# Redesigning a two-helix minibinder against a mycobacterial invasion-associated protein

The target is the invasion-associated protein from Mycobacteriaceae, possibly a single domain of it.

Target sequence: MIRRAGSQMGVPYSWGGGSLQGPSKGVDSGANTVGFDCSGLVRYAFAGVGVLIPRFSGDQYNAGRHVPPAEAKRGDLIFYGPGGGQHVTLYLGNGQMLEASGSAGKVTVSPVRKAGMTPFVTRIIEY

Starting binder, 63 residues: MRRIIREAILKMEAELEEILKEAVRELKSSKDVDSKEIEEIYKILSRKIDQIMLKLLRILLNE

Predicted complex (target, then binder):
């Protein structure tokens, strides 16, 4: 799962971008860009292990068990904005996350940001 | 069998998503639909695809 998503480092950000099979053209502002948006990247990652999660970050926030951020494990999803509706990332452990970042314009690894984070992370796969 | 069924369902979702995005891109080229309306249409339809695919996985694979 994580290795599959990590292979996409440097792929452009594209609103509505990302399929279960790889980067793809988005819609609207992303219509001419092959890439991922934030929720498309993590959805692609989980498809690699045969798990289907919702397309949009706010729905992904509620698609698993809510876990306190202090208990976050590698593979948990980190969300930002009310109801998780603004952004989602994949926690890598050790304070790092994989994200398709609109501000960075690409898939990248970032230190976990606390500002705007939802009260919980979401655990899709229990291990 | 479960793996083959799951792979078929995921492939079907990917095909439906691309059909949806192509239709949304054609609506975007229309001067009668703004970006806010495009986003809403995309979210509504994509959420319906989500619901259908999750229901199919539940029915066919007891998930």
């Amino acid at each position: 799962m994580i290795r599959r998503a990590g292979s996409q480092m440097g792929v452009p950000y594209s609103w509505g971008g990302g399929s279960l099979q790889g980067p793809s053209k988005g819609v609207d502002s992303g219509a001419n860009t092959v890439g991922f948006d934030c929720s498309g990247l993590v959805r692609y990652a989980f498809a690699g292990v045969g798990v289907l999660i919702p397309r949009f970050s706010g729905d992904q926030y509620n698609a698993g068990r809510h876990v306190p951020p202090a208990e976050a494990k590698r593979g948990d999803l980190i969300f930002y904005g009310p109801g998780g509706g603004q952004h989602v990332t994949l926690y890598l452990g050790n304070g790092q996350m994989l994200e398709a970042s609109g501000s960075a314009g690409k898939v990248t690894v970032s230190p976990v940001r606390k500002a705007g984070m939802t009260p919980f992370v979401t655990r899709i796969i229990e291990y | 069998m479960r793996r083959i069924i799951r792979e078929a369902i995921l492939k079907m979702e990917a095909e439906l998503e691309e059909i949806l995005k192509e239709a949304v891109r054609e609506l975007k080229s229309s001067k009668d639909v703004d970006s806010k309306e495009i986003e809403e249409i995309y979210k509504i339809l994509s959420r319906k695809i989500d619901q259908i695919m999750l229901k199919l996985l539940r029915i066919l694979l007891n998930e």

Everything said here about structure or binding comes from a prediction model; none of it was measured in a laboratory.

## Isoleucine in place of Lys21

The first mutant put isoleucine in place of Lys21, in the binder's first helix. Of the two, the parent (here the starting design) and the Ile21 mutant, the better predicted binder was the parent, by a wide margin. Lys21 had hydrogen-bonded to the target's Ser24 and to the backbone of its Gly16 and Lys25, while also packing against its Val27. The mutant's placement was too uncertain to read new contacts. Isoleucine can pack but has no polar group to replace those hydrogen bonds, which probably explains the loss. The parent stayed as it was.

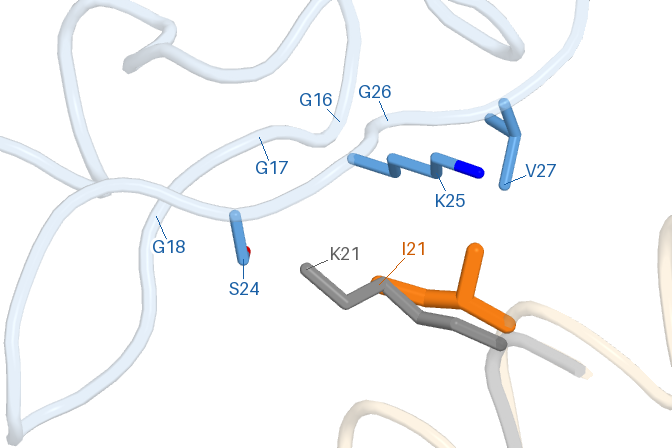
Isoleucine in place of Lys21, with the old side chain in gray, the new one in orange and target residues including Gly16, Ser24, Lys25 and Val27 in blue. Only one of the repeated predictions is pictured each time, with dashes for its possible hydrogen bonds; the text goes by what most predictions agree on, which may be fewer bonds.

## Phenylalanine in place of Tyr42

Next came phenylalanine in place of Tyr42, in the second helix. With this swap, the predicted verdict for binding was a plain improvement. Tyr42 had packed on the target's Trp15, Gly16, Val27 and Phe56, and Phe42 kept all four contacts. Tyrosine's hydroxyl had no recorded hydrogen bond to the target, so dropping it likely suited this largely nonpolar, aromatic patch. Phe42 was carried forward into the new parent.

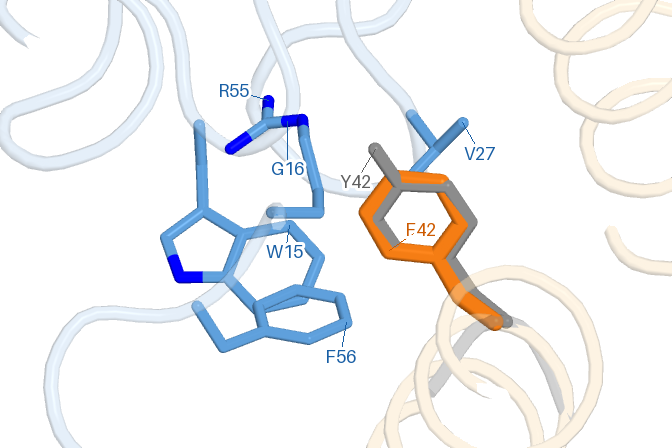
Phenylalanine in place of Tyr42, beside the target's Trp15, Gly16, Val27, Arg55 and Phe56.

## Serine in place of Glu17, isoleucine in place of Arg47, lysine in place of Leu54

This mutant combined three swaps: serine for Glu17 in the first helix, and isoleucine for Arg47 and lysine for Leu54 in the second. It was expected to bind the target far less avidly than the parent. Glu17 had formed salt bridges with the target's Arg43 and Arg55, Arg47 had paired with its Asp59, and Leu54 had packed on its Leu52. The model could not settle on a pose for the mutant. Two charged partners and one greasy contact were removed together, a plausible cause, but the share of each is unknown. The parent was kept.

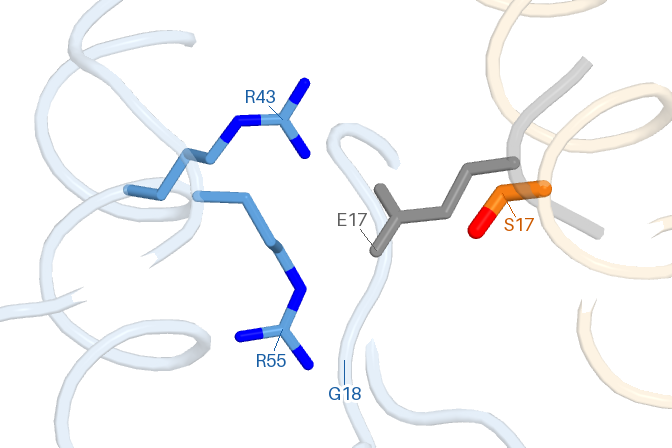
Serine in place of Glu17, near the target's Gly18, Arg43 and Arg55.

## Tyrosine in place of Glu18, leucine in place of Arg25, histidine in place of Ser35

Here tyrosine replaced Glu18 and leucine replaced Arg25, both in the first helix, while histidine replaced Ser35 in the second. Of the parent and this triple mutant, the parent was predicted to be the better binder by far. Glu18 had hydrogen-bonded to the target's Ser24, and Ser35 to its Asp28. Arg25 had reached the backbone of the target's Gly26 and packed on its Val27 and Ala31. No dependable interface was modelled for the mutant. Leucine cannot replace arginine's hydrogen bond, which may have contributed, though the trial does not separate the swaps. The parent was unchanged.

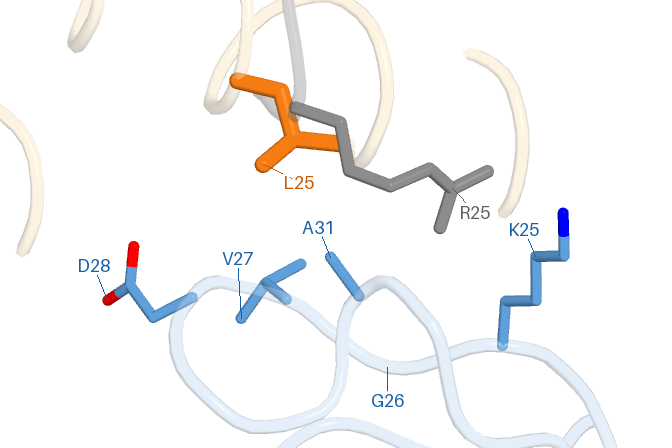
Leucine in place of Arg25, near the target's Lys25, Gly26, Val27, Asp28 and Ala31.

## Methionine in place of Arg25

Methionine then replaced Arg25 on its own. The predicted verdict was a severe impairment of binding. The parent's Arg25 had the same contacts as before: a hydrogen bond to the backbone of the target's Gly26, and packing on Val27 and Ala31. Again the mutant's pose was too doubtful to interpret. Methionine is long and flexible but uncharged and a poor hydrogen-bonding group, so length alone seems not to be enough here. Arg25 remained in the parent.

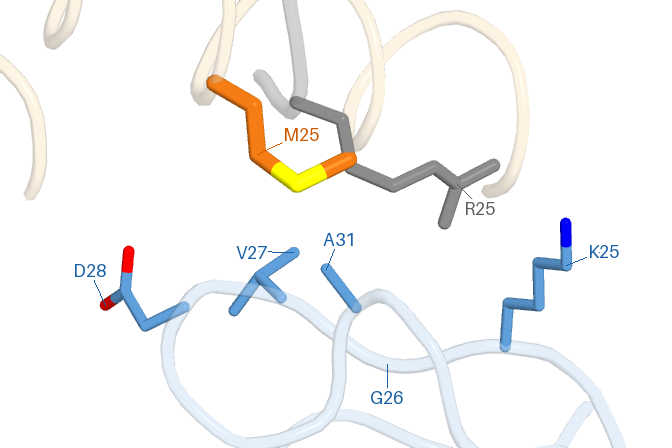
Methionine in place of Arg25, near the target's Lys25, Gly26, Val27, Asp28 and Ala31.

## Phenylalanine in place of Glu13, alanine in place of Glu17, methionine in place of Lys21

Three first-helix residues changed together: Glu13 to phenylalanine, Glu17 to alanine and Lys21 to methionine. The mutant was predicted to bind less avidly than the parent. Glu13 had packed on the target's Leu20 and bridged to its Arg43; Glu17 had bridged to Arg43 and Arg55. Neither replacement held a lasting contact with the target. Met21 packed on the target's Gly26 and Val27 but lost all of Lys21's hydrogen bonds. Losing the acids opposite two target arginines probably hurt, although the three effects cannot be divided. The parent stood.

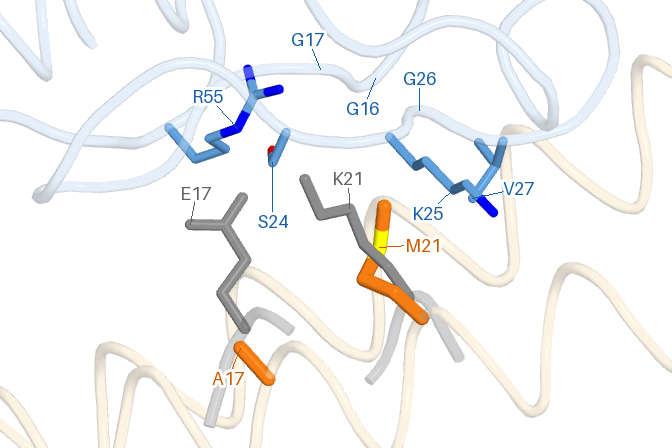
Methionine in place of Lys21 and alanine in place of Glu17, near target residues including Gly16, Ser24, Val27 and Arg55.

## Methionine in place of Lys21

The same methionine was next tried alone at Lys21. Of the two, the parent was the better predicted binder, by a large margin. In the parent, Lys21 hydrogen-bonded to the target's Ser24 and to the backbone of Gly16, Gly18 and Lys25. As with isoleucine, a nonpolar side chain cannot supply those bonds, the likeliest reason for the loss. Why methionine alone fared worse than the triple mutant containing it is not explained by the contacts; this time the pose itself was unreliable. Lys21 was retained.

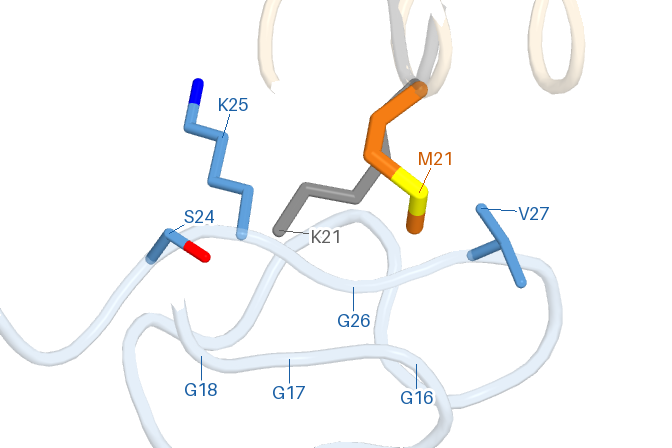
Methionine in place of Lys21, near target residues including Gly16, Gly18, Ser24, Lys25 and Val27.

## Tyrosine in place of Lys43

In the second helix, tyrosine took the place of Lys43. The predicted verdict was a plain impairment. Lys43 had packed on the target's Phe56, and Tyr43 did the same, with no other recorded change. An aromatic pair might look attractive on paper, but here the contacts do not account for the result. The parent kept Lys43.

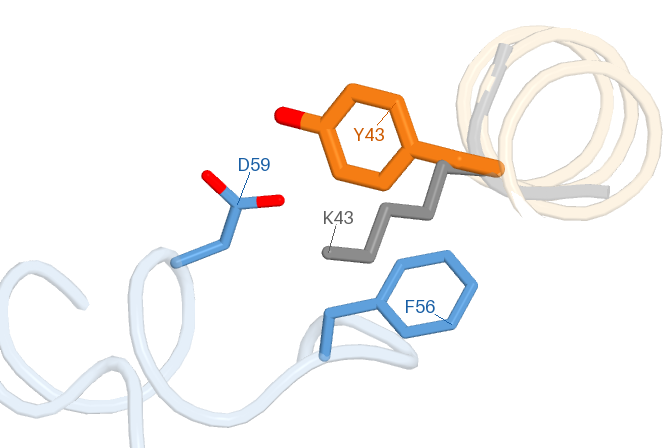
Tyrosine in place of Lys43, near the target's Phe56 and Asp59.

## Methionine in place of Ala14, glutamine in place of Glu18, valine in place of Leu57

This mutant carried methionine for Ala14 and glutamine for Glu18 in the first helix, and valine for Leu57 in the second. It was expected to bind less avidly than the parent. Ala14 had packed on the target's Leu20 and Gln21; Met14 kept only Gln21. Gln18 lost Glu18's hydrogen bond to the target's Ser24, and Val57 lost Leu57's packing on Leu52. Valine is shorter than leucine, which may explain that last gap, but the blame cannot be assigned to one swap. The parent did not change.

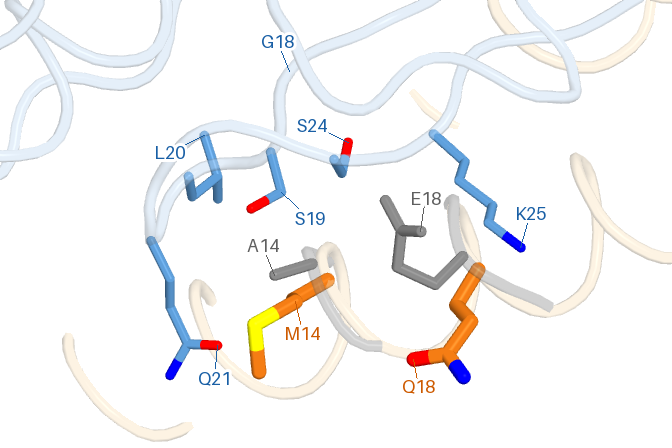
Methionine in place of Ala14 and glutamine in place of Glu18, near target residues including Leu20, Gln21 and Ser24.

## Threonine in place of Val24

Threonine replaced Val24 in the first helix. Between parent and mutant, the parent was predicted to be much the better binder. Val24 had packed on the target's Val27, and the mutant had no trustworthy pose to compare. Threonine is close to valine in size but carries a hydroxyl, so the added polarity is the likely problem against a nonpolar partner. Val24 stayed in the parent.

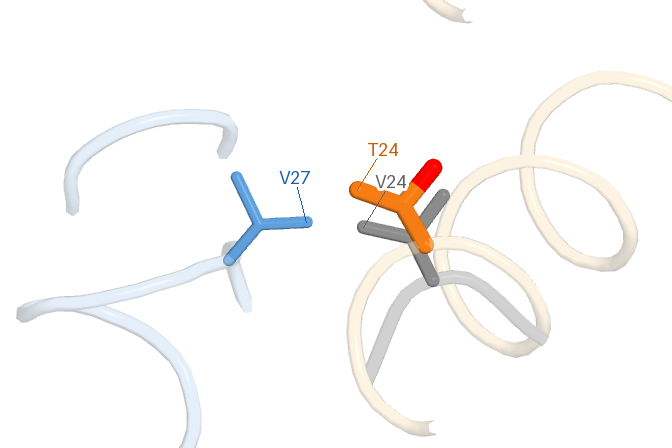
Threonine in place of Val24, beside the target's Val27.

## Glutamate in place of Asp50

Glutamate replaced Asp50 in the second helix, keeping the charge but lengthening the side chain. The predicted verdict was a plain impairment. Asp50 had bridged to the target's Arg43, packed on its Pro54 and hydrogen-bonded to the backbone of its Arg55. Glu50 kept the last two and added packing on Arg55, but lost the salt bridge. The extra length may have disturbed that pairing. The parent retained Asp50.

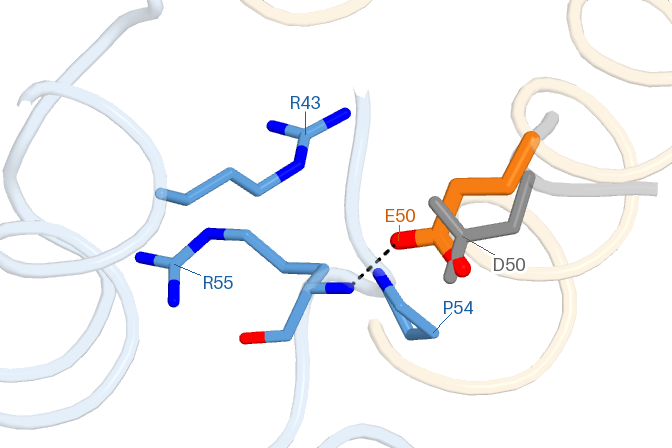
Glutamate in place of Asp50, near the target's Arg43, Pro54 and Arg55.

## Glutamine in place of Ser46

Glutamine took the place of Ser46, also in the second helix. The mutant was expected to bind the target more avidly than the parent, a plain gain. Ser46 had packed on the target's Arg55 and Phe56, and Gln46 touched the same pair. Its longer side chain can offer more surface to them, a reasonable but unproven explanation, since contacts elsewhere were both gained and lost. Gln46 joined Phe42 in the new parent.

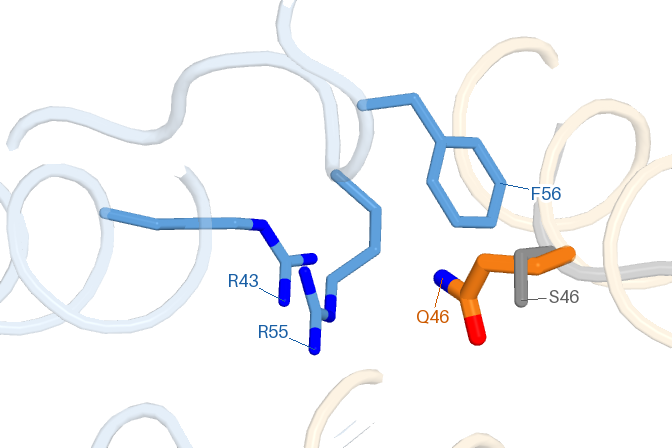
Glutamine in place of Ser46, near the target's Arg43, Arg55 and Phe56.

## Arginine in place of Glu39

Arginine replaced Glu39 in the second helix, reversing its charge. Of the two, the mutant was the better predicted binder, by a plain margin. Glu39 had packed on the target's Trp15 while sitting close to its Asp28, two negative charges together. Arg39 kept Trp15, formed a salt bridge with Asp28 and hydrogen-bonded to Ser29. Turning a repulsion into an attraction probably drove the gain. Arg39 was carried forward.

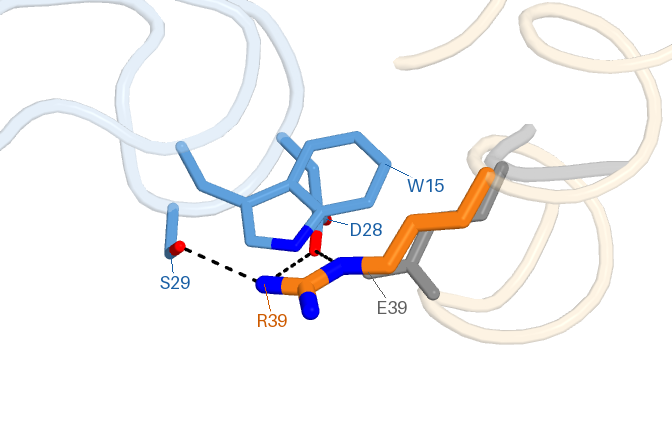
Arginine in place of Glu39, near the target's Trp15, Asp28 and Ser29.

## Glycine in place of Gln46

Position 46 was revisited, with glycine in place of Gln46. The predicted verdict was a plain impairment. Gln46 had packed on the target's Arg55 and Phe56; Gly46 kept only a marginal touch on Phe56. With no side chain, glycine has little to offer this surface, and it also tends to loosen helices. The parent kept Gln46.

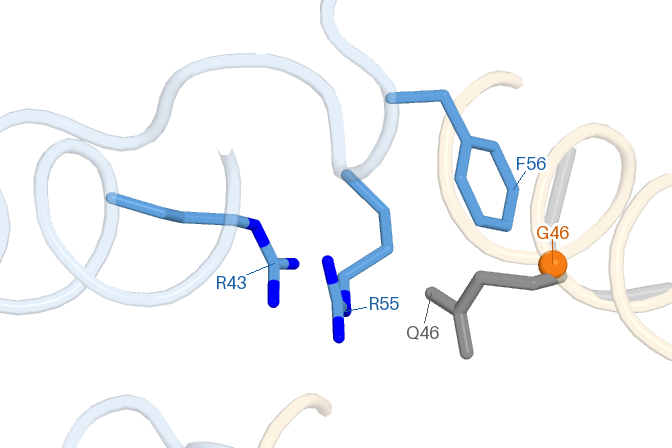
Glycine in place of Gln46, near the target's Arg43, Arg55 and Phe56.

## Valine in place of Ala14, threonine in place of Ile38, glutamate in place of Leu45

Valine replaced Ala14 in the first helix, while threonine replaced Ile38 and glutamate replaced Leu45 in the second. The triple mutant was expected to bind more avidly than the parent, again a plain gain. Ala14 had packed on the target's Leu20; Val14 reached both Leu20 and Gln21, perhaps through its greater bulk. Thr38 kept Ile38's packing on Asp28, and position 45 had no steady target contact before or after. The gain cannot be credited to any one swap. All three entered the new parent.

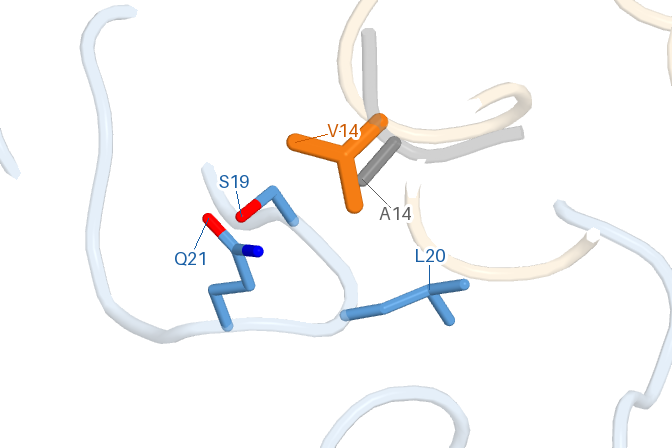
Valine in place of Ala14, near the target's Ser19, Leu20 and Gln21.

## Alanine in place of Asp50

Alanine then replaced Asp50. Between the two, the parent was predicted to be the better binder by far. Asp50 still bridged to the target's Arg43, packed on Pro54 and hydrogen-bonded to the backbone of Arg55. Alanine has neither charge nor polar group to do this, a likely cause, though the mutant's pose was too unsure to inspect. Asp50 stayed.

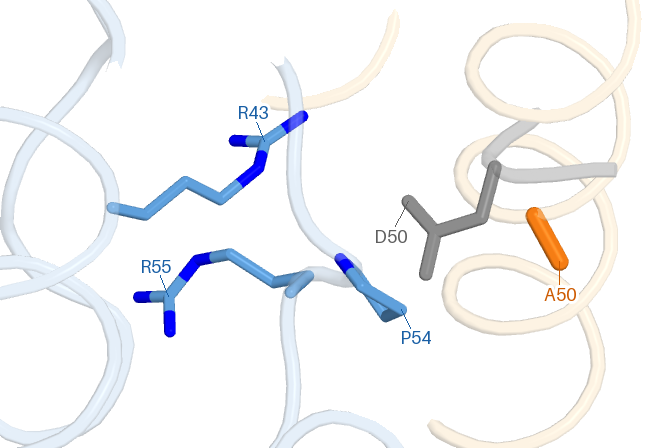
Alanine in place of Asp50, laid onto the earlier design's pose, near the target's Arg43, Pro54 and Arg55.

## Isoleucine in place of Leu57

Isoleucine replaced Leu57, near the end of the second helix. The predicted verdict was essentially no change. Both side chains packed on the target's Leu52, and the two are alike in size and greasiness, which fits the result. The parent was left with Leu57.

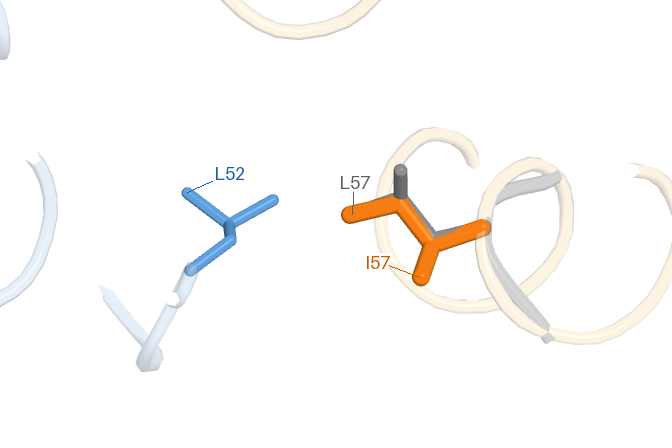
Isoleucine in place of Leu57, beside the target's Leu52.

## The final design

The overall best was therefore the parent carrying Val14, Thr38, Arg39, Phe42, Glu45 and Gln46. It was predicted to bind far better than the starting design, with a confidently modelled interface.

Final binder: MRRIIREAILKMEVELEEILKEAVRELKSSKDVDSKETREIFKIEQRKIDQIMLKLLRILLNE

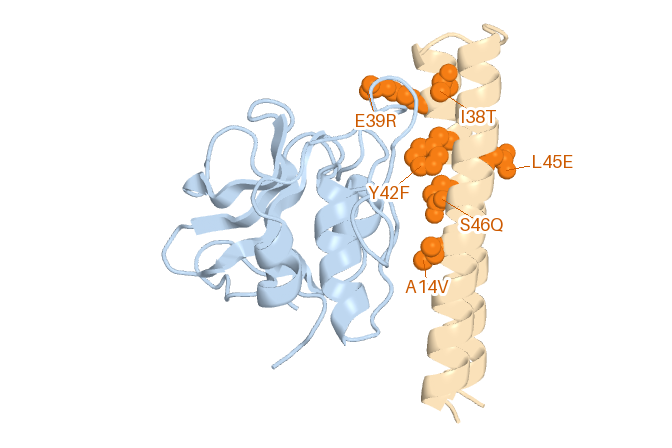
The whole final complex, with the target in pale blue, the binder in pale orange and the side chains that differ from the start as orange spheres.

## What this target wants from a binder

In the first helix, the predictions favor long, basic, hydrogen-bonding side chains at positions 21 and 25, facing the target's glycine-rich loop and Lys25. Nonpolar replacements lost at both. Between them, position 24 favors a nonpolar residue against the target's Val27; threonine did badly.

In the second helix, position 42 favors phenylalanine over tyrosine among the target's Trp15, Val27 and Phe56. Position 39 favors arginine, opposite Asp28, and position 46 favors glutamine over serine or glycine. Position 50 favors aspartate specifically: glutamate cost something, alanine far more. Lysine at 43 outdid tyrosine, for reasons the contacts leave open. Position 57 accepts leucine or isoleucine against Leu52.

Other lessons are less certain because swaps came together. Acids at 13 and 17, facing the target's Arg43 and Arg55, and Arg47, facing Asp59, look worth keeping, but none was tested alone. Valine at 14 is similarly promising, not proven. What the predictions most advise against is giving up a charged or hydrogen-bonding partner for a merely greasy one, or placing a like charge beside Asp28.